The target is a DUF1905 domain-containing protein from Sphingomonadales, possibly a single domain of it. The site spans a set of strands and their neighbouring loops, and the binder is a 118-residue nanobody.

Target sequence: MTDMVEATVPLTCWRGDRGTYHLVVITGETADAIAMHARLHRLEYGRQRGFGSVKVIARIGETQWKTSVFPQNKSAPSSSEAVGPQEREWVLLVSKKVMRAEDLAEGDEVRLELELI

Starting nanobody: EVQLVESGGRLVRTGGSLRLSCAASGSTDSITHMGWFRQAPGKEREVVALIDLLLSTTWHADFVKGRFTISRDNAKNTVYLQMNSLKPEDTAVYYCAALVLEESEEYWGQGTQVTVSS

The target's strands present Trp14, Tyr21, Phe70 and Leu93 along with polar Thr67 and Ser68, while its loops supply Asp17, Arg18 and Phe51. The starting nanobody meets this surface with all three binding loops, CDR1 to CDR3, and part of its framework. Numbering runs sequentially along each chain and follows no antibody scheme.

All structures and binding effects here are computational predictions, with no experimental measurements behind them. Each trial makes one or more swaps in the nanobody, starting from the best design so far and being judged against it.

What does Glu102→Asp do in CDR3?

Prediction: It is expected to hurt greatly. Glu102 lies against target Leu93 and hydrogen-bonds through its backbone to target Thr67, whereas the variant cannot be placed reliably. Aspartate keeps the charge but is one carbon shorter, which suggests that charge alone is not enough here.

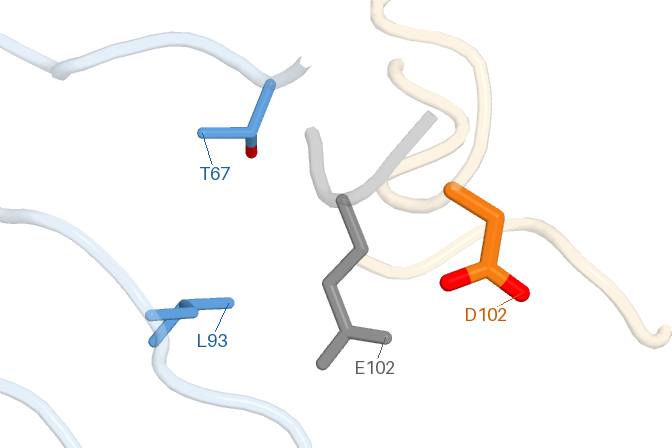
Glu102→Asp, with the old side chain in gray, the new one in orange, and target Thr67 and Leu93 in blue. These views use one predicted model apiece and draw its polar contacts as dashes; the description keeps to bonds found in a majority of the models.

How does the CDR3 pair Ala97→Val + Leu99→Met fare?

Prediction: Computed binding goes down sharply. Both original residues touch target Phe51, and Leu99 also reaches target Phe70. The replacements are still hydrophobic, yet no dependable complex emerges. Shape may be the trouble, though neither swap can be blamed individually.

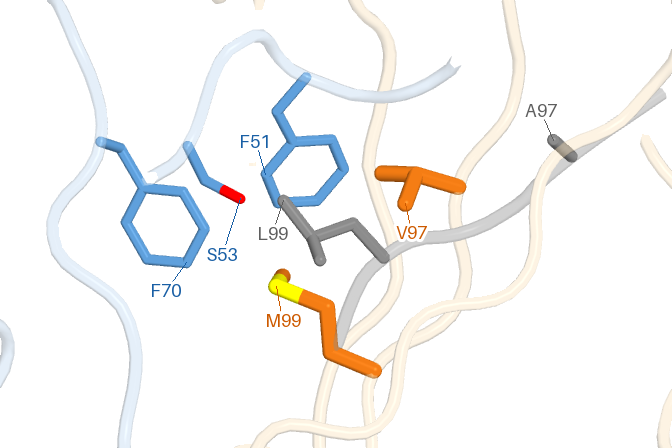
Ala97→Val + Leu99→Met beside target Phe51, Ser53 and Phe70.

What about Glu106→Tyr, near the end of CDR3?

Prediction: The variant scores far below the best design so far. Glu106 rests against target Phe51, so an aromatic ring might seem a natural partner, but with tyrosine the binding position becomes uncertain. The original contact does not explain why.

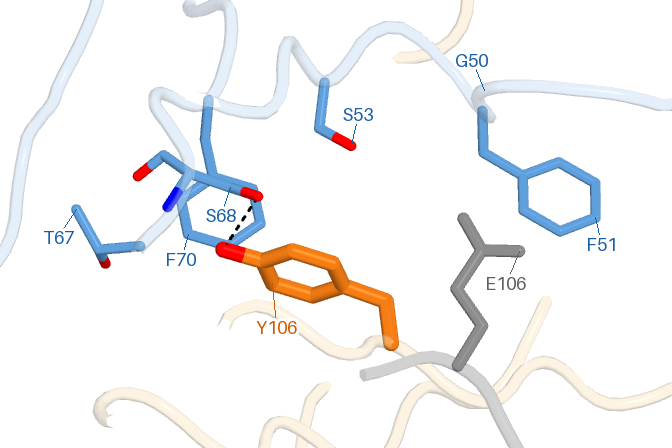
Glu106→Tyr with target residues including Phe51, Ser68 and Phe70.

What happens with Leu99→Trp in CDR3?

Prediction: Predicted affinity is higher, and the swap is carried forward. Tryptophan keeps leucine's contacts with target Phe51 and Phe70 and adds target Ser68; its broad ring plausibly covers this aromatic patch more fully. The nanobody also shifts, bringing its Thr32 against target Tyr21 and Leu93, and its Leu101 against target Ser95. In exchange, binder Phe37 leaves target Phe51, and hydrogen bonds from binder Ser56 and Leu101 to target Asp17 and Thr67, respectively, are lost.

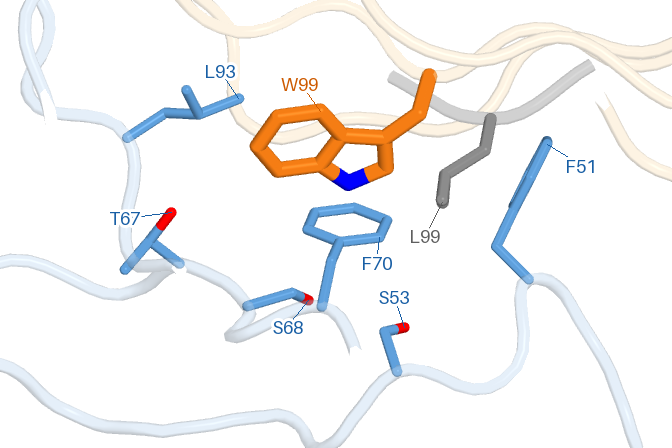
Leu99→Trp among target residues including Phe51, Ser68 and Phe70.

What is the effect of Ile31→Gln in CDR1?

Prediction: This swap is predicted to be very harmful. Ile31 hydrogen-bonds to target Arg18 through its backbone, while the glutamine variant finds no convincing placement. Since glutamine offers the same backbone, the isoleucine side chain may matter for holding the loop in shape.

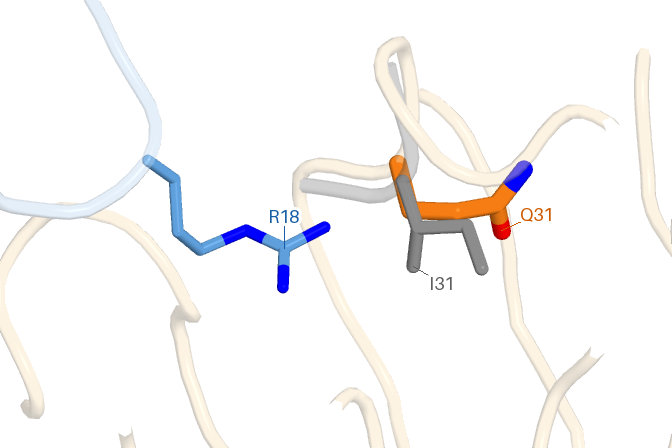
Ile31→Gln near target Arg18, with the variant laid onto the earlier design's pose.

How does Ala98→Gly + Glu102→Gln turn out in CDR3?

Prediction: Predicted affinity is much lower. In the best design so far, Ala98 only grazes target Phe51, while Glu102 lies along target Ser95 and Lys96 and hydrogen-bonds to that lysine's backbone. The variant gives no trustworthy complex. Losing a negative charge near the lysine could be responsible, as could a looser loop with glycine.

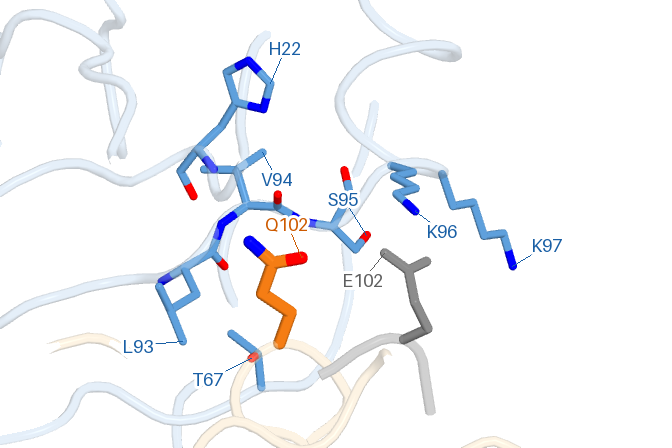
Glu102→Gln near target Ser95, Lys96 and Lys97, with the variant laid onto the earlier design's pose.

What follows from His33→Leu in CDR1?

Prediction: Computed binding drops steeply. His33 touches both Phe51 and Phe70 of the target, and with leucine the nanobody cannot be positioned with confidence. A flat, partly polar ring may fit against these phenylalanines in a way that a branched aliphatic chain cannot.

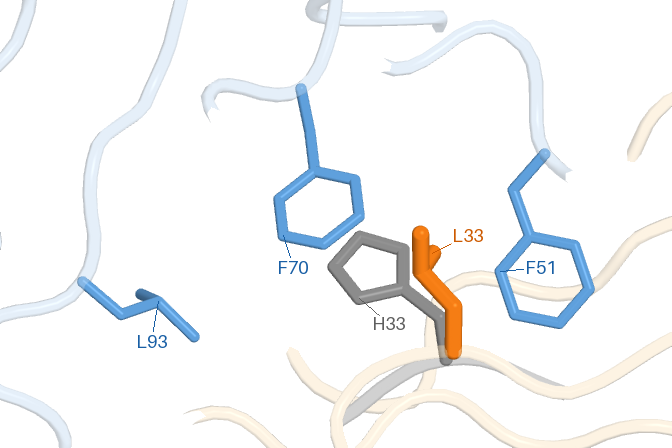
His33→Leu beside target Phe51, Phe70 and Leu93.

What about His33→Arg + Glu106→Asp, spanning CDR1 and CDR3?

Prediction: The pair is expected to hurt badly. Both original residues contact target Phe51, with His33 also meeting target Phe70, and the variant's contacts are too uncertain to read. Lengthening one side chain and shortening the other may spoil the fit around those rings, but the trial does not separate the effects.

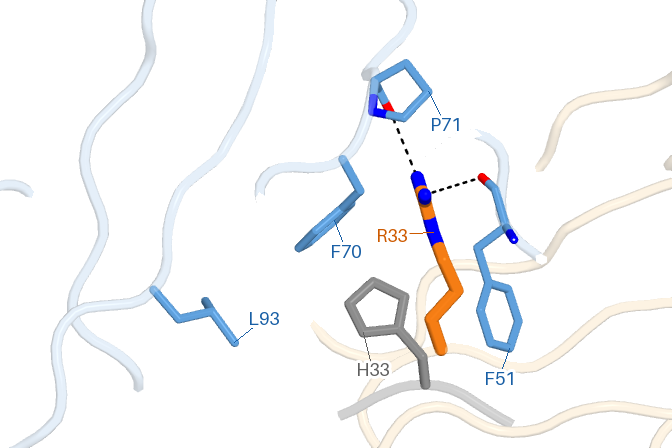
His33→Arg with target Phe51, Phe70, Pro71 and Leu93.

What does Ile31→Leu + Ala98→Gly do across CDR1 and CDR3?

Prediction: This design scores far below the best design so far. The nanobody sits differently, and neither new residue holds a steady contact, so position 31 loses its backbone bond to target Arg18 and position 98 its faint touch on target Phe51. Both trials containing Ala98→Gly fare poorly, but each includes another swap, leaving the cause open.

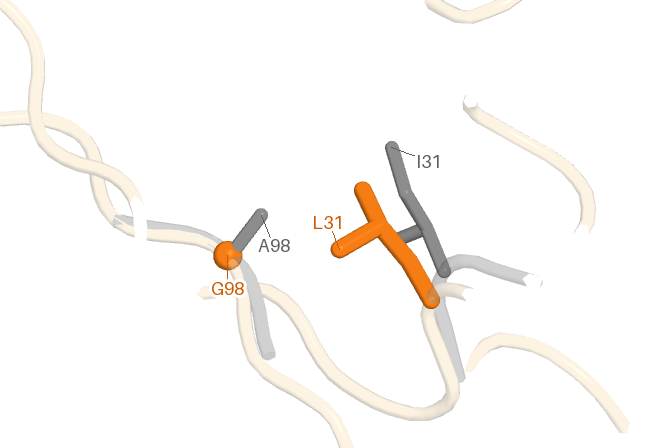
Ile31→Leu + Ala98→Gly, with the old binder laid onto the new pose and no target residue close enough to draw.

How does Gly35→Ser + Leu53→Trp fare in CDR1 and CDR2?

Prediction: Computed binding goes down. Serine makes fuller contact with target Phe51 than glycine does, and tryptophan takes over leucine's place against target Arg18. However, binder Ile31 loses its backbone bond to that arginine, and binder Leu54 loses touch with target Leu93. Added bulk at either position may disturb these other contacts.

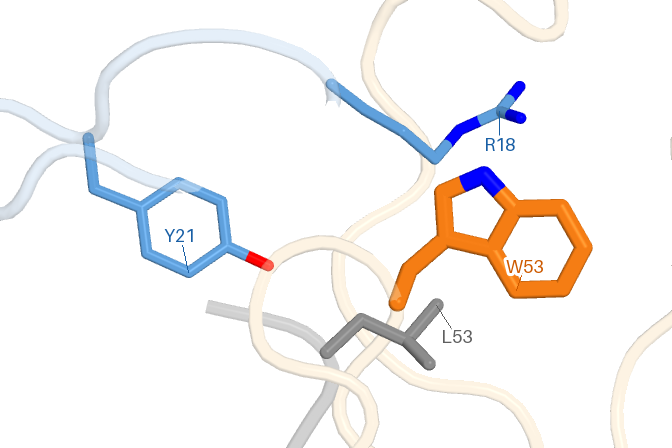
Leu53→Trp next to target Arg18 and Tyr21.

What happens with Leu101→Ile in CDR3?

Prediction: The swap is predicted to be strongly harmful. Leu101 nestles against target Leu93 and Ser95, but its isomer yields no reliable bound arrangement. With size and hydrophobicity nearly unchanged, branching closer to the backbone is a plausible cause.

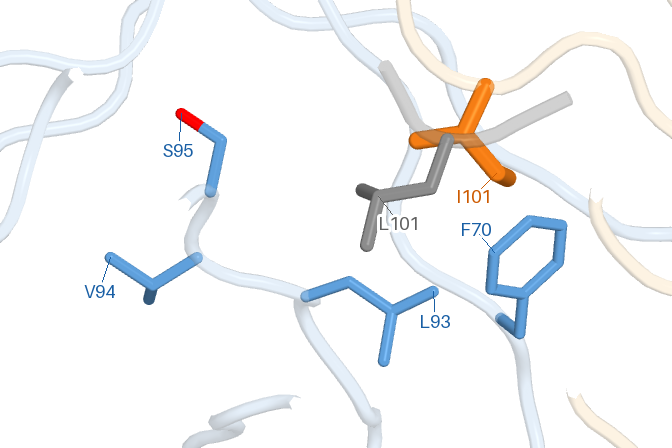
Leu101→Ile beside target Phe70, Leu93, Val94 and Ser95.

What is the effect of Trp99→Ile in CDR3?

Prediction: Predicted affinity is far lower. Trp99 spans target Phe51, Ser68 and Phe70, whereas the isoleucine variant has no well-defined position on the target. A compact, branched side chain probably cannot cover the same surface.

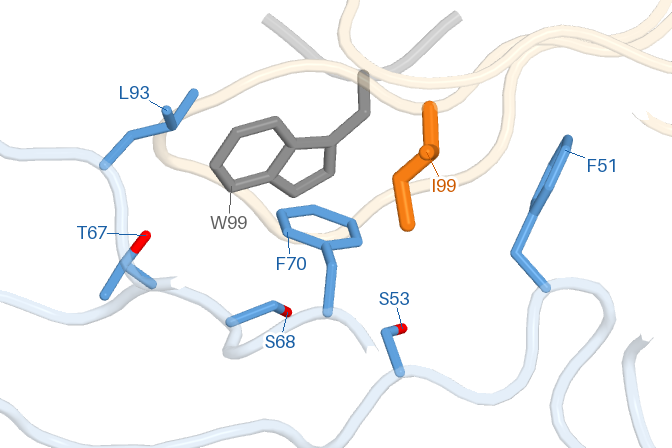
Trp99→Ile with target residues including Phe51, Ser68 and Phe70.

What does Leu55→Phe do in CDR2?

Prediction: It is expected to help, and it joins Trp99 in the best design so far. Phenylalanine keeps leucine's contact with target Trp14 and also reaches target Gln72. New hydrogen bonds link binder Asp52 to target Gln72, and the backbone of binder Asp29 to target Tyr21. A larger, aromatic face may suit the target's tryptophan, and the added bonds may contribute too.

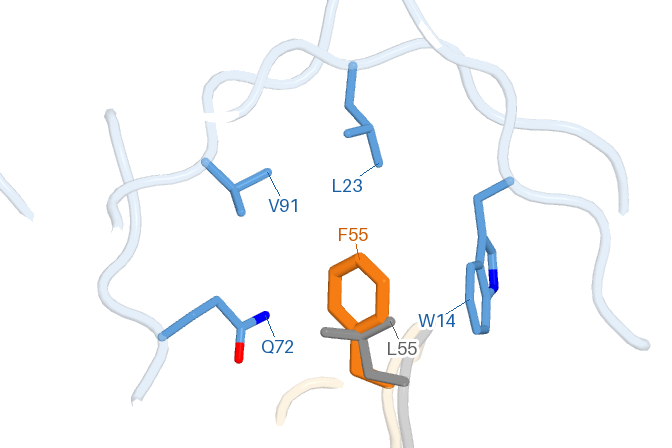
Leu55→Phe among target Trp14, Leu23, Gln72 and Val91.

What about Trp99→Pro in CDR3?

Prediction: Computed binding falls a long way. Proline still touches target Phe51 and Phe70 but misses target Ser68. Binder Glu102 loses its hold on target Lys96, and binder Asp52 its bond to target Gln72, although binder Ser104 gains a backbone bond to target Lys55. Proline's small ring and constrained backbone may both reduce coverage and distort the loop.

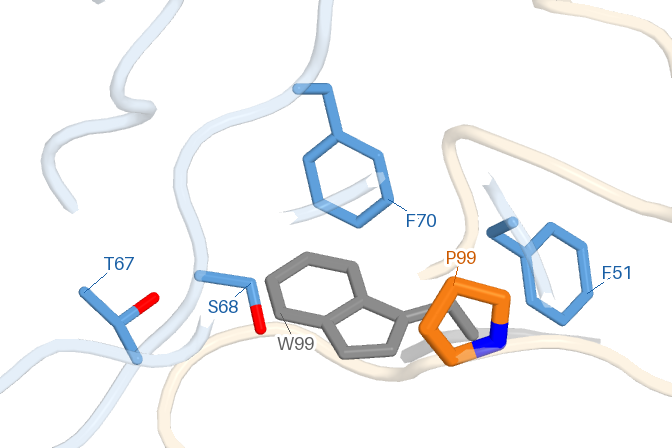
Trp99→Pro beside target Phe51, Thr67, Ser68 and Phe70.

How does Met34→Val + Ser104→Gly turn out in CDR1 and CDR3?

Prediction: The pair scores above the best design so far, and both swaps are kept. Position 34 only brushes target Phe51 before and after. Ser104 contacts target Thr67 and hydrogen-bonds to the backbone of target Lys66, while glycine merely skims both. Hydrogen bonds from binder Asp52 to target Gln72 and from binder Asn77 to target Arg18 also disappear. The contacts do not explain the gain, and neither swap can take sole credit.

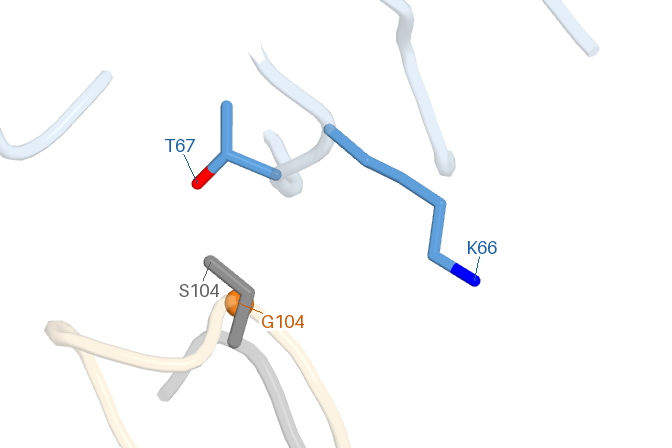
Ser104→Gly next to target Lys66 and Thr67.

What follows from Ala97→Phe at the base of CDR3?

Prediction: It is expected to hurt severely. Phenylalanine touches target Phe51 just as alanine does, but the nanobody adopts a different pose. There may be room for only a small side chain here, which would also fit the earlier trial containing Ala97→Val.

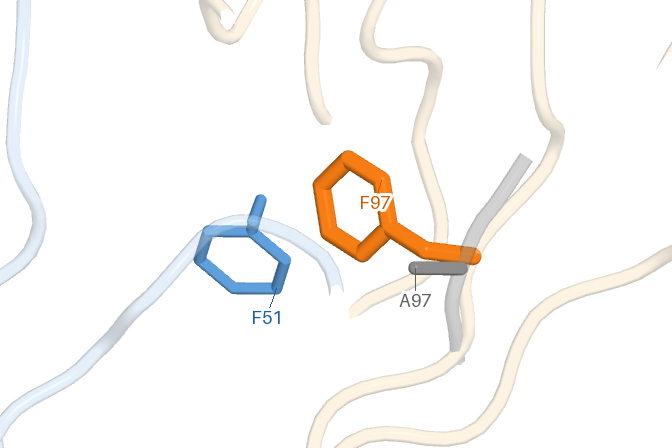
Ala97→Phe by target Phe51, with the old binder laid onto the new pose.

What happens with Leu54→Ile + Leu101→Ala in CDR2 and CDR3?

Prediction: Predicted affinity is lower. Ile54 keeps contact with target Tyr21 and Leu93 but trades packing against target Trp14 for a backbone hydrogen bond. Ala101 leaves target Leu93 and Ser95 for target Phe70, with backbone bonds to target Thr67 and Ser68. The nanobody shifts, gaining some contacts elsewhere and losing others, including that between its Thr32 and target Leu93. The new bonds may not repay the lost hydrophobic packing, though each swap's share is unknown.

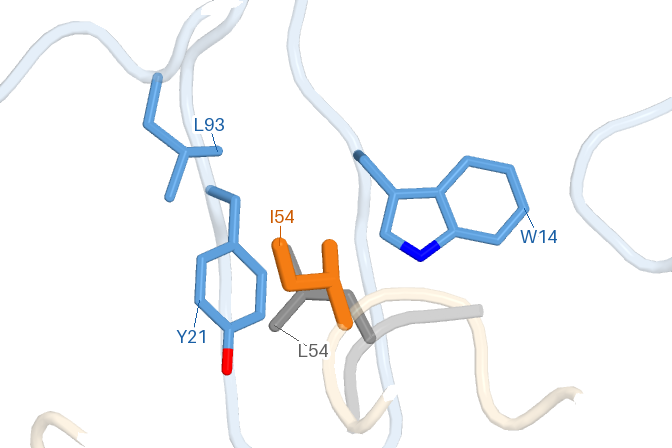
Leu54→Ile with target Trp14, Tyr21 and Leu93.

Which design ranks highest overall?

Prediction: The nanobody carrying Met34→Val + Leu55→Phe + Leu99→Trp + Ser104→Gly does. Its computed binding is far above that of the start, and its interface is modelled with confidence.

Final sequence: EVQLVESGGRLVRTGGSLRLSCAASGSTDSITHVGWFRQAPGKEREVVALIDLLFSTTWHADFVKGRFTISRDNAKNTVYLQMNSLKPEDTAVYYCAAWVLEEGEEYWGQGTQVTVSS

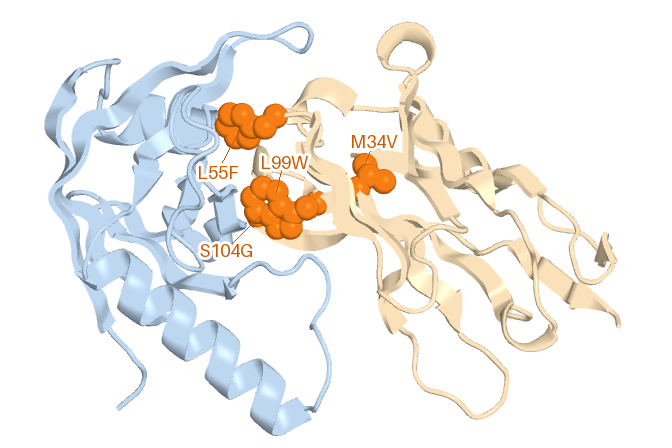
The whole final complex, with the target in pale blue, the binder in pale orange, and side chains that differ from the start as orange spheres.

What does this target want from a binder?

The predictions favor a close fit around target Phe51 and Phe70. On the binder, that means a broad aromatic ring at 99, histidine at 33, a small alanine at 97 and glutamate at 106. At target Trp14, they favor phenylalanine at binder position 55, beside a Leu54 that also reaches target Tyr21 and Leu93. Along target Leu93, Ser95 and Lys96, they favor leucine at binder position 101 and the longer acidic side chain, glutamate, at 102. CDR1 holds target Arg18 and Tyr21 through backbone bonds, with isoleucine preferred at 31. Binder Val34 and Gly104 are supported only as a pair.

The predictions argue against bulk at binder position 97, isoleucine or proline at 99, and adding rings indiscriminately: they are expected to help at 55 and 99 but to hurt at 97 and 106. Even conservative swaps call for care, since Glu102→Asp and Leu101→Ile each carry a large predicted cost.